Antibody mutations against a phage protein

The target is a phage protein, or possibly one domain of it: MKENKVITLIIGENEINFEPNIIAYNSMINDMTMDNKIVPIVTYLRRIVWPASKAALDELLQIPGAAMQMVERVNAEYAPKLDIEIKN

The starting Fv, with heavy (H:) and light (L:) chains each numbered sequentially, was: VH: EVQLVESGGGLVQPGGSLRLSCAASGFTDNYRFYHWVRQAPGKGLEWVAYISTALAYTSYADSVKGRFTISADTSKNTAYLQMNSLRAEDTAVYYCAREKFVFIPGDPIENTSFIAYWGQGTLVTVSS VL: DIQMTQSPSSLSASVGDRVTITCRASQSIGNKLAWYQQKPGKAPKLLIYSASNLHSGVPSRFSGSRSGTDFTLTISSLQPEDFATYYCQQTDSLRSTFGQGTKVEIK

Here is the predicted structure of the unmutated complex.
């Protein structure tokens, strides 16, 4: 199943468009180790960004902490926290 | 000064429930990767659960899967552990812990992370 | 899951002794291993990350090394304040695991 929702982040003067999908998200999770998280995140963001936004993304990724902040905002929309309860 | 403060421990009967809280303060980074690690009296450390809001991801040790739920409220800088169907073997001090990230100088991407920040723990006793 | 087998389970040594603690992983984990010190009634304290990197503020008498799946924590000259239990932790998986601990007693 493929998600085609476009998520637009506005970061200063930059407008960055992302189109996440479940295959890319799962690949990001599967590539992680406890002590190496930033590289899989950057790979994921580069994989889902629109071509027109790629240059702006690459500039933003030179800012420490930017990858983590961007993926958090993307995942807030794409993979929202579910309120799951077990029926007693 | 960075600080993690656990709360919510106490005495509970087998089959009961408790909710632990871990309040984080003083952190200036957005690397909100939290762990719960427990230690039964006189025993070693056992990793229990992990949450990242940035990854929208959680994972659990097999010993607690299906009974415990980790969650976080970013607006309150607080992580939680909901513990249901408690058993005597769940008796332990429960530590909240948070990761620290170290970056290679001049490289905003290459890094490593590890558990560096620990609370002082909250005791959970499961006894009839 | 990756099992971490730590040895010895306890040891006694004199101030000034060289102390070696070993941790073996059940599979290859590269250098993805951390060492912790825990004193009674206190939370664990990180000593070493990535097998050999000394965490900030940790005395230089502590060192770590790797040979294949065998990892070693060395205290070059044991001090009275080094009385504690030491744990290894594999960091190759998000489902992390700890060794069972090594209690170091000082005579």
């Amino acid at each position: 199943m493929k998600e085609n929702k476009v998520i637009t982040l506005i970061i200063g003067e930059n407008e960055i468009n992302f189109e996440p999908n479940i295959i890319a998200y799962n690949s990001m999770i599967n590539d992680m180790t406890m002590d190496n998280k930033i590289v899989p995140i950057v790979t994921y963001l580069r994989r889902i960004v629109w071509p027109a936004s790629k240059a702006a993304l690459d500039e933003l990724l030179q800012i420490p902490g930017a990858a983590m902040q961007m993926v958090e905002r993307v995942n807030a929309e794409y993979a929202p926290k579910l309120d799951i309860e077990i029926k007693n | 000064e960075v600080q993690l403060v656990e709360s919510g421990g106490g005495l509970v009967q087998p089959g009961g429930s408790l909710r632990l809280s871990c309040a984080a303060s003083g952190f200036t980074d957005n690397y909100r990767f939290y762990h719960w690690v427990r230690q039964a009296p006189g025993k070693g450390l056992e990793w229990v659960a992990y949450i990242s809001t940035a990854l929208a991801y959680t994972s659990y040790a097999d010993s607690v899967k299906g009974r415990f739920t980790i969650s976080a409220d970013t607006s309150k800088n607080t992580a939680y552990l909901q513990m249901n169907s408690l058993r005597a073997e769940d008796t332990a001090v429960y530590y909240c812990a948070r990761e620290k990230f170290v970056f290679i100088p001049g490289d905003p991407i290459e890094n490593t992370s590890f558990i560096a920040y620990w609370g002082q723990g909250t005791l959970v006793t499961v006894s009839s | 899951d990756i099992q971490m087998t730590q040895s010895p389970s306890s040891l006694s040594a004199s101030v000034g002794d060289r102390v070696t603690i070993t941790c073996r992983a059940s599979q290859s984990i590269g250098n993805k291993l951390a060492w912790y010190q825990q004193k009674p009634g206190k939370a664990p304290k990180l000593l070493i990350y990535s097998a050999s990197n000394l965490h900030s503020g940790v005395p230089s008498r502590f060192s770590g090394s790797r040979s294949g799946t065998d990892f070693t924590l060395t205290i070059s000259s044991l001090q009275p304040e080094d009385f504690a239990t030491y744990y290894c932790q594999q960091t190759d998986s998000l489902r992390s695991t700890f060794g069972q601990g090594t209690k170091v007693e000082i005579k």

All structures and binding effects described here were predicted, not measured.

Step 1, H:R32Y + H:F33Y + H:N111R, ranked far below the starting design, which remained the template. H:F33 had rested against target K37 and M68, H:N111 against I38, and H:R32 had grazed E72. The variant could not be placed with confidence, so any cause is conjecture, though arginine near K37 might have been repelled.

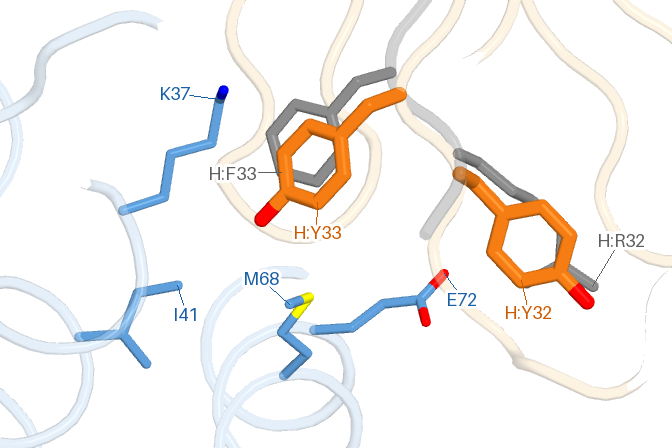
H:F33Y and H:R32Y near target K37, I41, M68 and E72, with old side chains gray, new ones orange and target residues blue. Only one of the repeated predictions is pictured each time, with dashes for its possible hydrogen bonds; the text follows the consensus of the predictions, so the two can differ.

Step 2, H:N30G + H:Y31R + L:T91L, was predicted to be strongly deleterious and gave no reliable pose. H:N30 had been peripheral, but H:Y31 had covered target M68, and L:T91 had fitted against M34 and D35, with a backbone hydrogen bond to M34. Branched leucine may have crowded that loop.

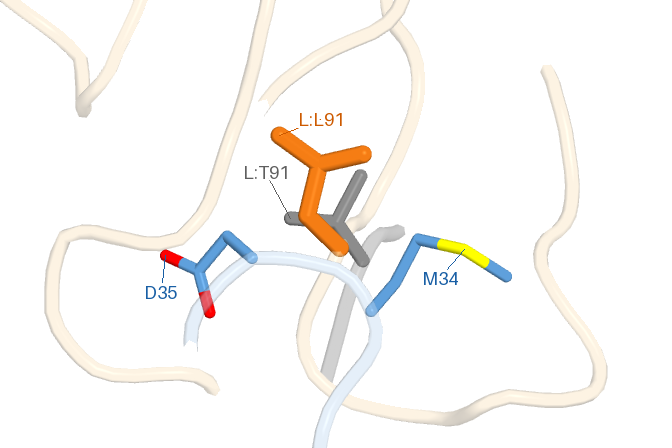
L:T91L beside target M34 and D35.

In step 3, H:F33M + H:I109Q + H:I115V raised predicted affinity and became the template. H:M33 still met target K37 and M68, and H:V115 still met M34. H:Q109, in CDR-H3, gave up V39, kept V42 and hydrogen-bonded to R46, which isoleucine's side chain cannot do. Nearby, H:N111 gained bonds to the K37 and I38 backbone. These polar contacts may have helped, though no mutation was tested alone.

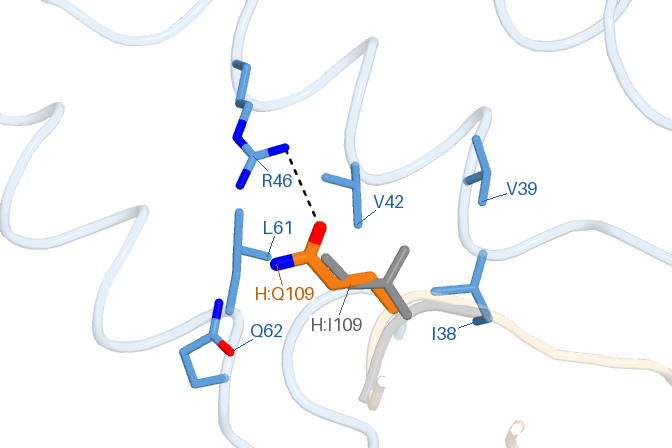
H:I109Q among target V39, V42, R46 and Q62.

Step 4, H:F101L + L:S96T, ranked higher and was carried forward. H:L101 lay against target K37 and I38, where phenylalanine had met K37 and M68, and threonine's extra methyl firmed up a marginal contact with M34. H:F103 also reached P64 and G65. Better nonpolar fit plausibly outweighed the losses, which included the new R46 bond.

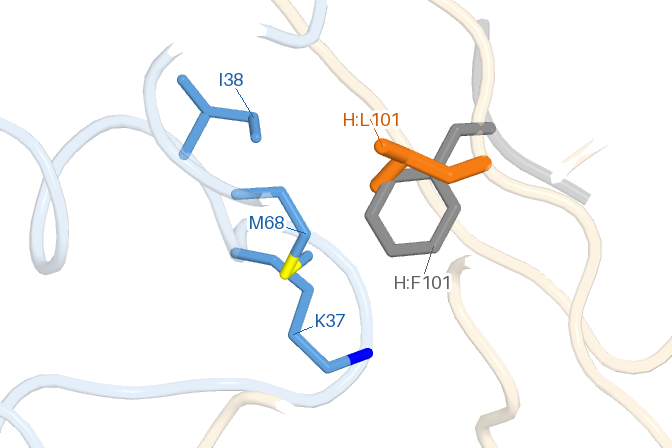
H:F101L with target K37, I38 and M68.

With H:L55K + H:Y57R + H:N111P in step 5, predicted affinity fell sharply, and no dependable complex emerged. In CDR-H2, H:L55 had nestled among target M28, M32 and I41, with H:Y57 on I29, a greasy surface ill suited to charges. Proline also removed the H:N111 amide, at a position bonded to N36, K37 and I38.

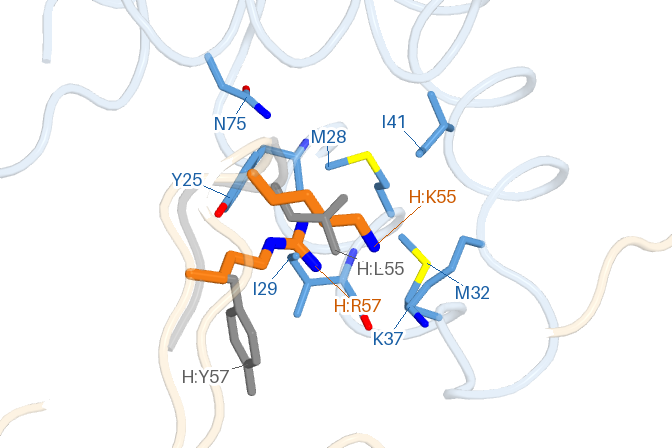
H:L55K and H:Y57R overlaid on the template's pose, near target M28, I29, M32 and I41.

Step 6, H:T112K + L:N53T + L:D92Y, was predicted to be beneficial and became the template. H:K112 turned a glancing contact with target D35 into a salt bridge, and L:K32 formed another. L:Y92 leaned on T33 and made a backbone hydrogen bond with M34, both only brushed by the aspartate. Adding a positive charge and removing a negative one probably suited this acidic spot. Position L:53 made no steady contact either way.

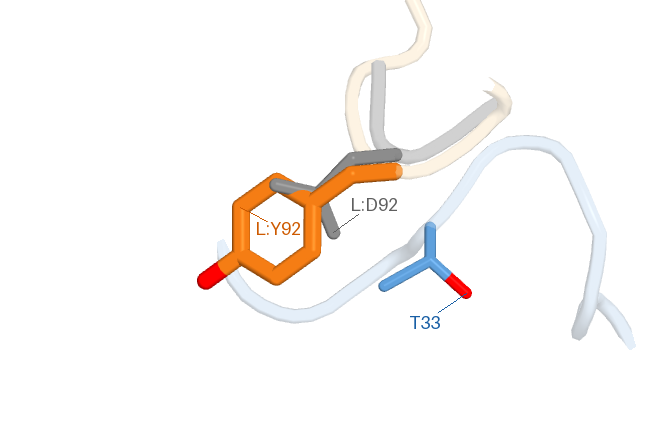
L:D92Y beside target T33.

Step 7, H:Y31L + H:L101Q + L:T91K, ranked much lower, with no trustworthy pose. It removed the ring on target M68, put a polar amide where leucine had met I38, and replaced the threonine against M34 with a long cation. Any of these could have spoiled the packing.

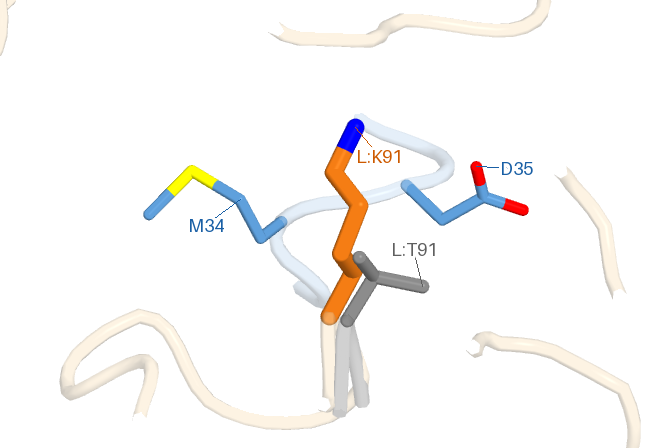
L:T91K with target M34 and D35.

Predicted affinity also dropped steeply in step 8, H:Y31R + H:Y50R + L:L94R, and the binding mode was uncertain. H:Y31 and L:L94 had touched target M68 and M32, while H:Y50 had skirted K37. Arginines facing two methionines and a lysine were probably a poor match.

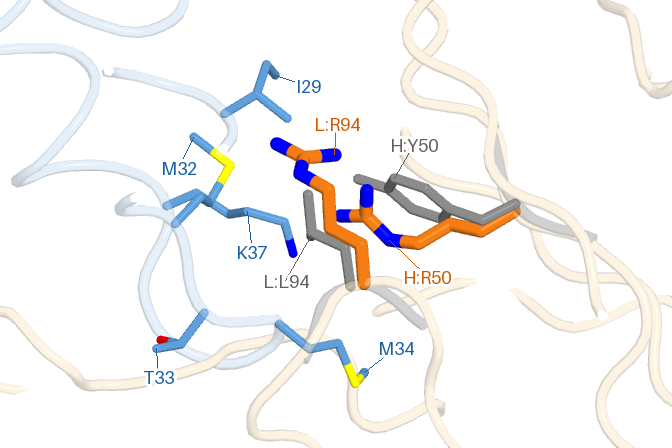
L:L94R and H:Y50R overlaid on the template's pose, near target M32, M34 and K37.

Step 9, H:Q109Y + H:N111D + H:V115I, was predicted to be neutral, so the template stayed. H:Y109 kept target V42, reached L61 and hydrogen-bonded to Q62. H:D111 preserved asparagine's bonds to N36, K37 and I38, and H:I115 sat more firmly on M34, while H:L101 lost K37. The extra contacts brought no evident gain.

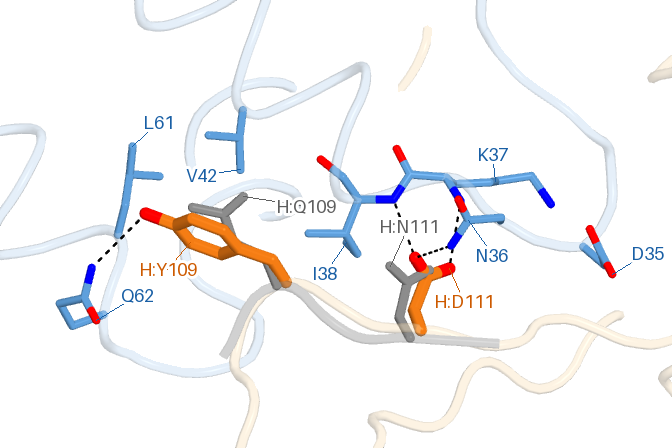
H:N111D and H:Q109Y with target N36, K37, I38, V42, L61 and Q62.

Step 10, H:L101M + H:N111P + H:S113K, ranked far lower and could not be confidently positioned. H:L101 had covered target K37 and I38, and H:S113 had lain against D35, backbone bonded to backbone. Proline again removed the hydrogen-bonding side chain at H:111, and lysine may have been too long for H:113.

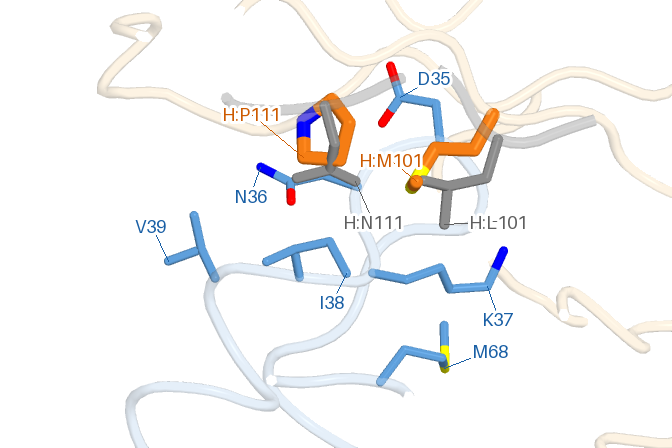
H:N111P and H:L101M overlaid on the template's pose, near target N36, K37, I38 and M68.

In step 11, H:N30S + H:A54Y + H:Y57L lowered predicted affinity. H:S30 made no lasting contact, and H:L57 still touched target I29. H:Y54 added I41 to alanine's M68 and E72 contacts, but its backbone bond to N75 disappeared, as did that from H:A56 to Y25. The ring may have displaced CDR-H2.

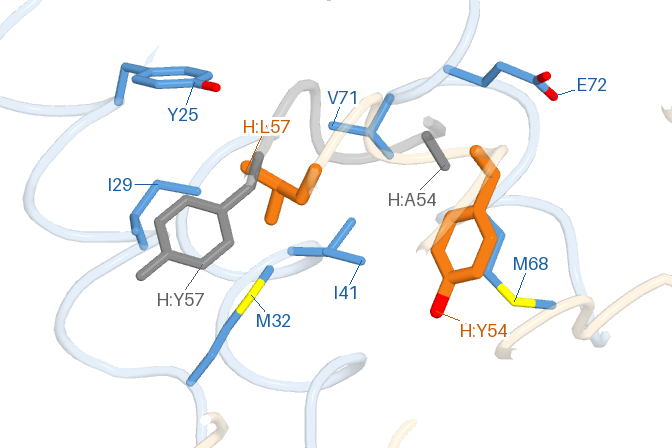
H:A54Y and H:Y57L near target Y25, I29, I41, M68 and E72.

Step 12, H:N30D + H:A56V, left predicted affinity about level and was not kept. H:D30 had no stable partner. H:V56 retained the backbone bond to target Y25 and reached N75 and A79, suggesting room for a slightly larger residue, although H:N111 lost its bond to N36.

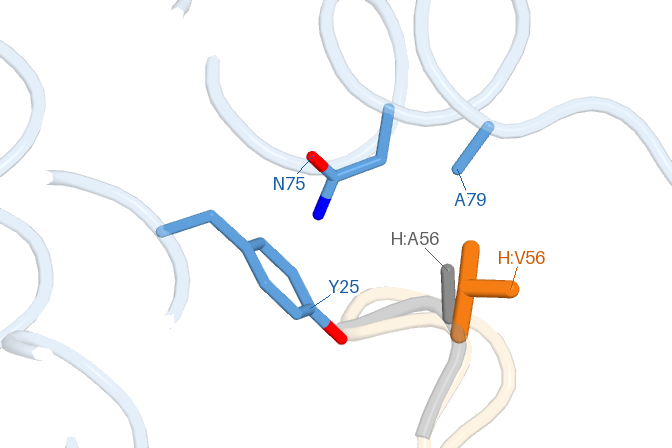
H:A56V with target Y25, N75 and A79.

Step 13, H:A54D + L:L94F, was predicted to be severely deleterious, and no credible pose was found. H:A54 had sat against target M68 and E72, where aspartate would face a like charge. Phenylalanine may also have been too bulky for leucine's place on M32.

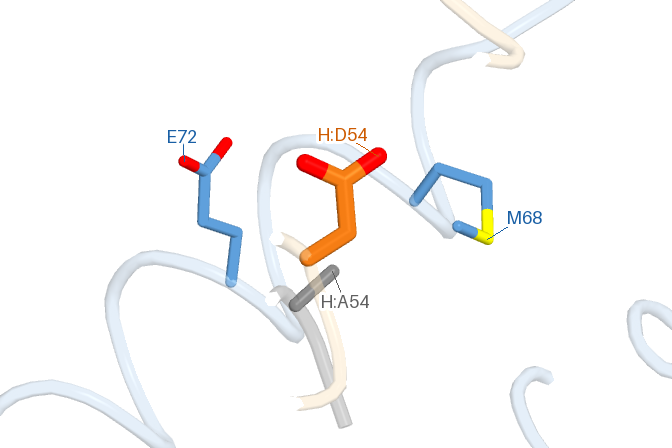
H:A54D beside target M68 and E72.

Step 14, H:P108M + H:S113R + L:S50Y, ranked far beneath the template, with its placement unresolved. H:P108 had rested on target Q62 and P64 and may have stiffened CDR-H3. H:S113 had hugged D35, which L:S50 only skimmed, so larger residues there could have crowded it.

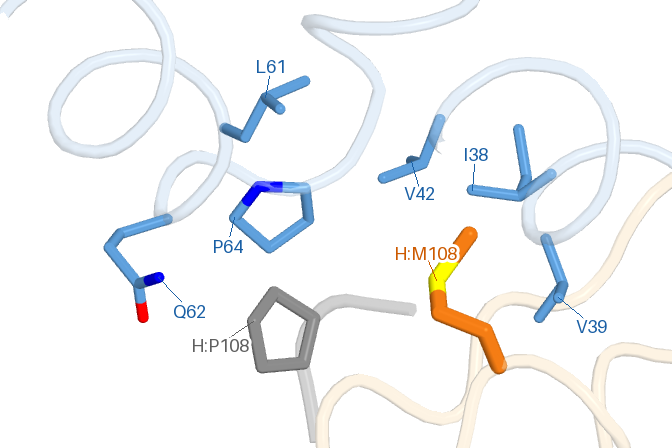
H:P108M overlaid on the template's pose, near target L61, Q62 and P64.

Predicted affinity fell in step 15, H:N111D + L:K32R + L:T96V. H:D111 kept the bonds to the target K37 and I38 backbone but lost the one to N36. L:R32 retained the D35 salt bridge and added a bond to T33, while L:V96 remained marginal at M34. Since H:N111D was also in neutral step 9, these contacts do not settle the cause.

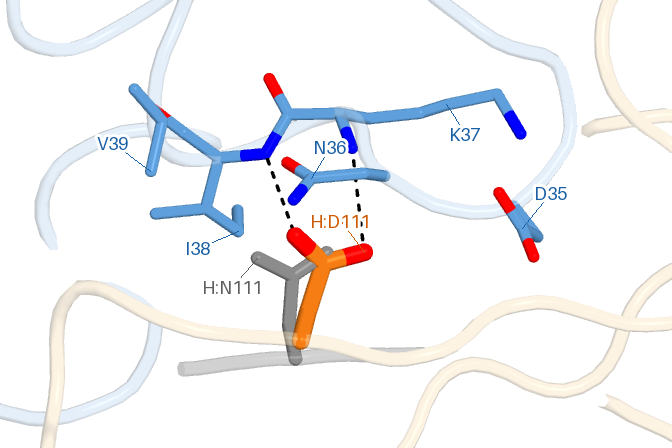
H:N111D with target N36, K37 and I38.

Step 16, H:A54H + L:Y92V, ranked lower. H:H54 kept alanine's contacts with target M68, E72 and N75. L:V92, however, lost tyrosine's packing on T33 and its backbone bond with M34, and H:L101 slipped off I38. The looser hold on this stretch is a plausible explanation.

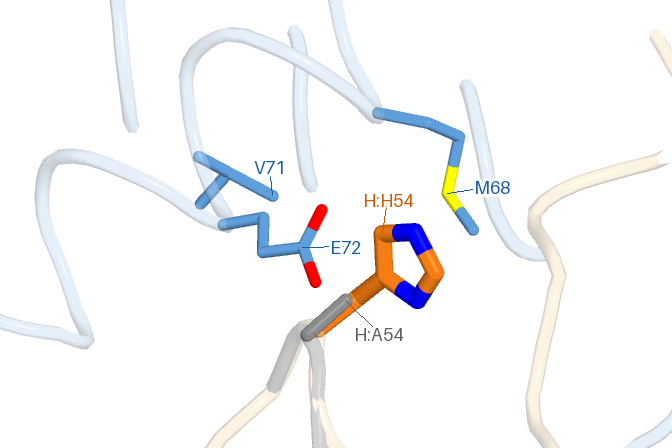
H:A54H near target M68, V71 and E72.

The best design was the template from step 6, which ranked far above the start and had a confidently modelled interface. It carried H:F33M + H:F101L + H:I109Q + H:T112K + H:I115V + L:N53T + L:D92Y + L:S96T: VH: EVQLVESGGGLVQPGGSLRLSCAASGFTDNYRMYHWVRQAPGKGLEWVAYISTALAYTSYADSVKGRFTISADTSKNTAYLQMNSLRAEDTAVYYCAREKLVFIPGDPQENKSFVAYWGQGTLVTVSS VL: DIQMTQSPSSLSASVGDRVTITCRASQSIGNKLAWYQQKPGKAPKLLIYSASTLHSGVPSRFSGSRSGTDFTLTISSLQPEDFATYYCQQTYSLRTTFGQGTKVEIK

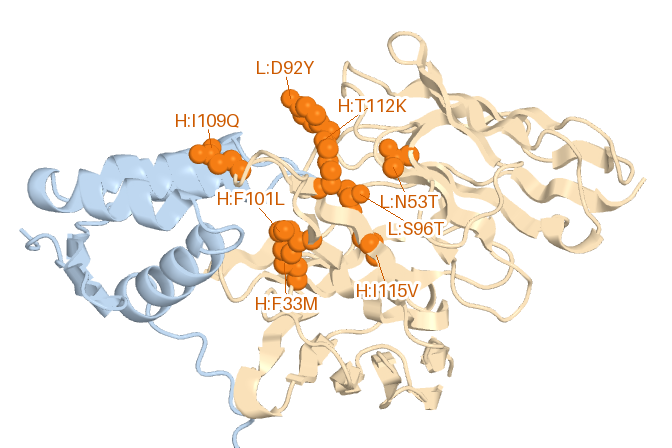
The final complex, with the target pale blue, the binder pale orange and mutated side chains as orange spheres.

The predictions favored a close grip on the target stretch from M32 to I38. That meant positive charges at H:112 and L:32 for D35, glutamate at H:99 for K37, and tyrosine at L:92 against T33. Compact H:S113 and L:T91 supplied backbone bonds, while H:111 suited a short hydrogen-bonding side chain, asparagine or perhaps aspartate.

Around that stretch, they favored nonpolar or aromatic packing: H:L55 and H:Y57 on the M28, I29 and I41 patch, L:L94 on M32, H:Y31 on M68, H:L101 and H:F103 on I38, and H:P108 on P64. Alanine fared best at H:54, and H:R32 paired with target E72. They disfavored charges on the nonpolar patches, acid or bulk at H:54, proline at H:111, and long side chains at H:113 or L:91. Because mutations always came in groups, each single-position preference remains an inference.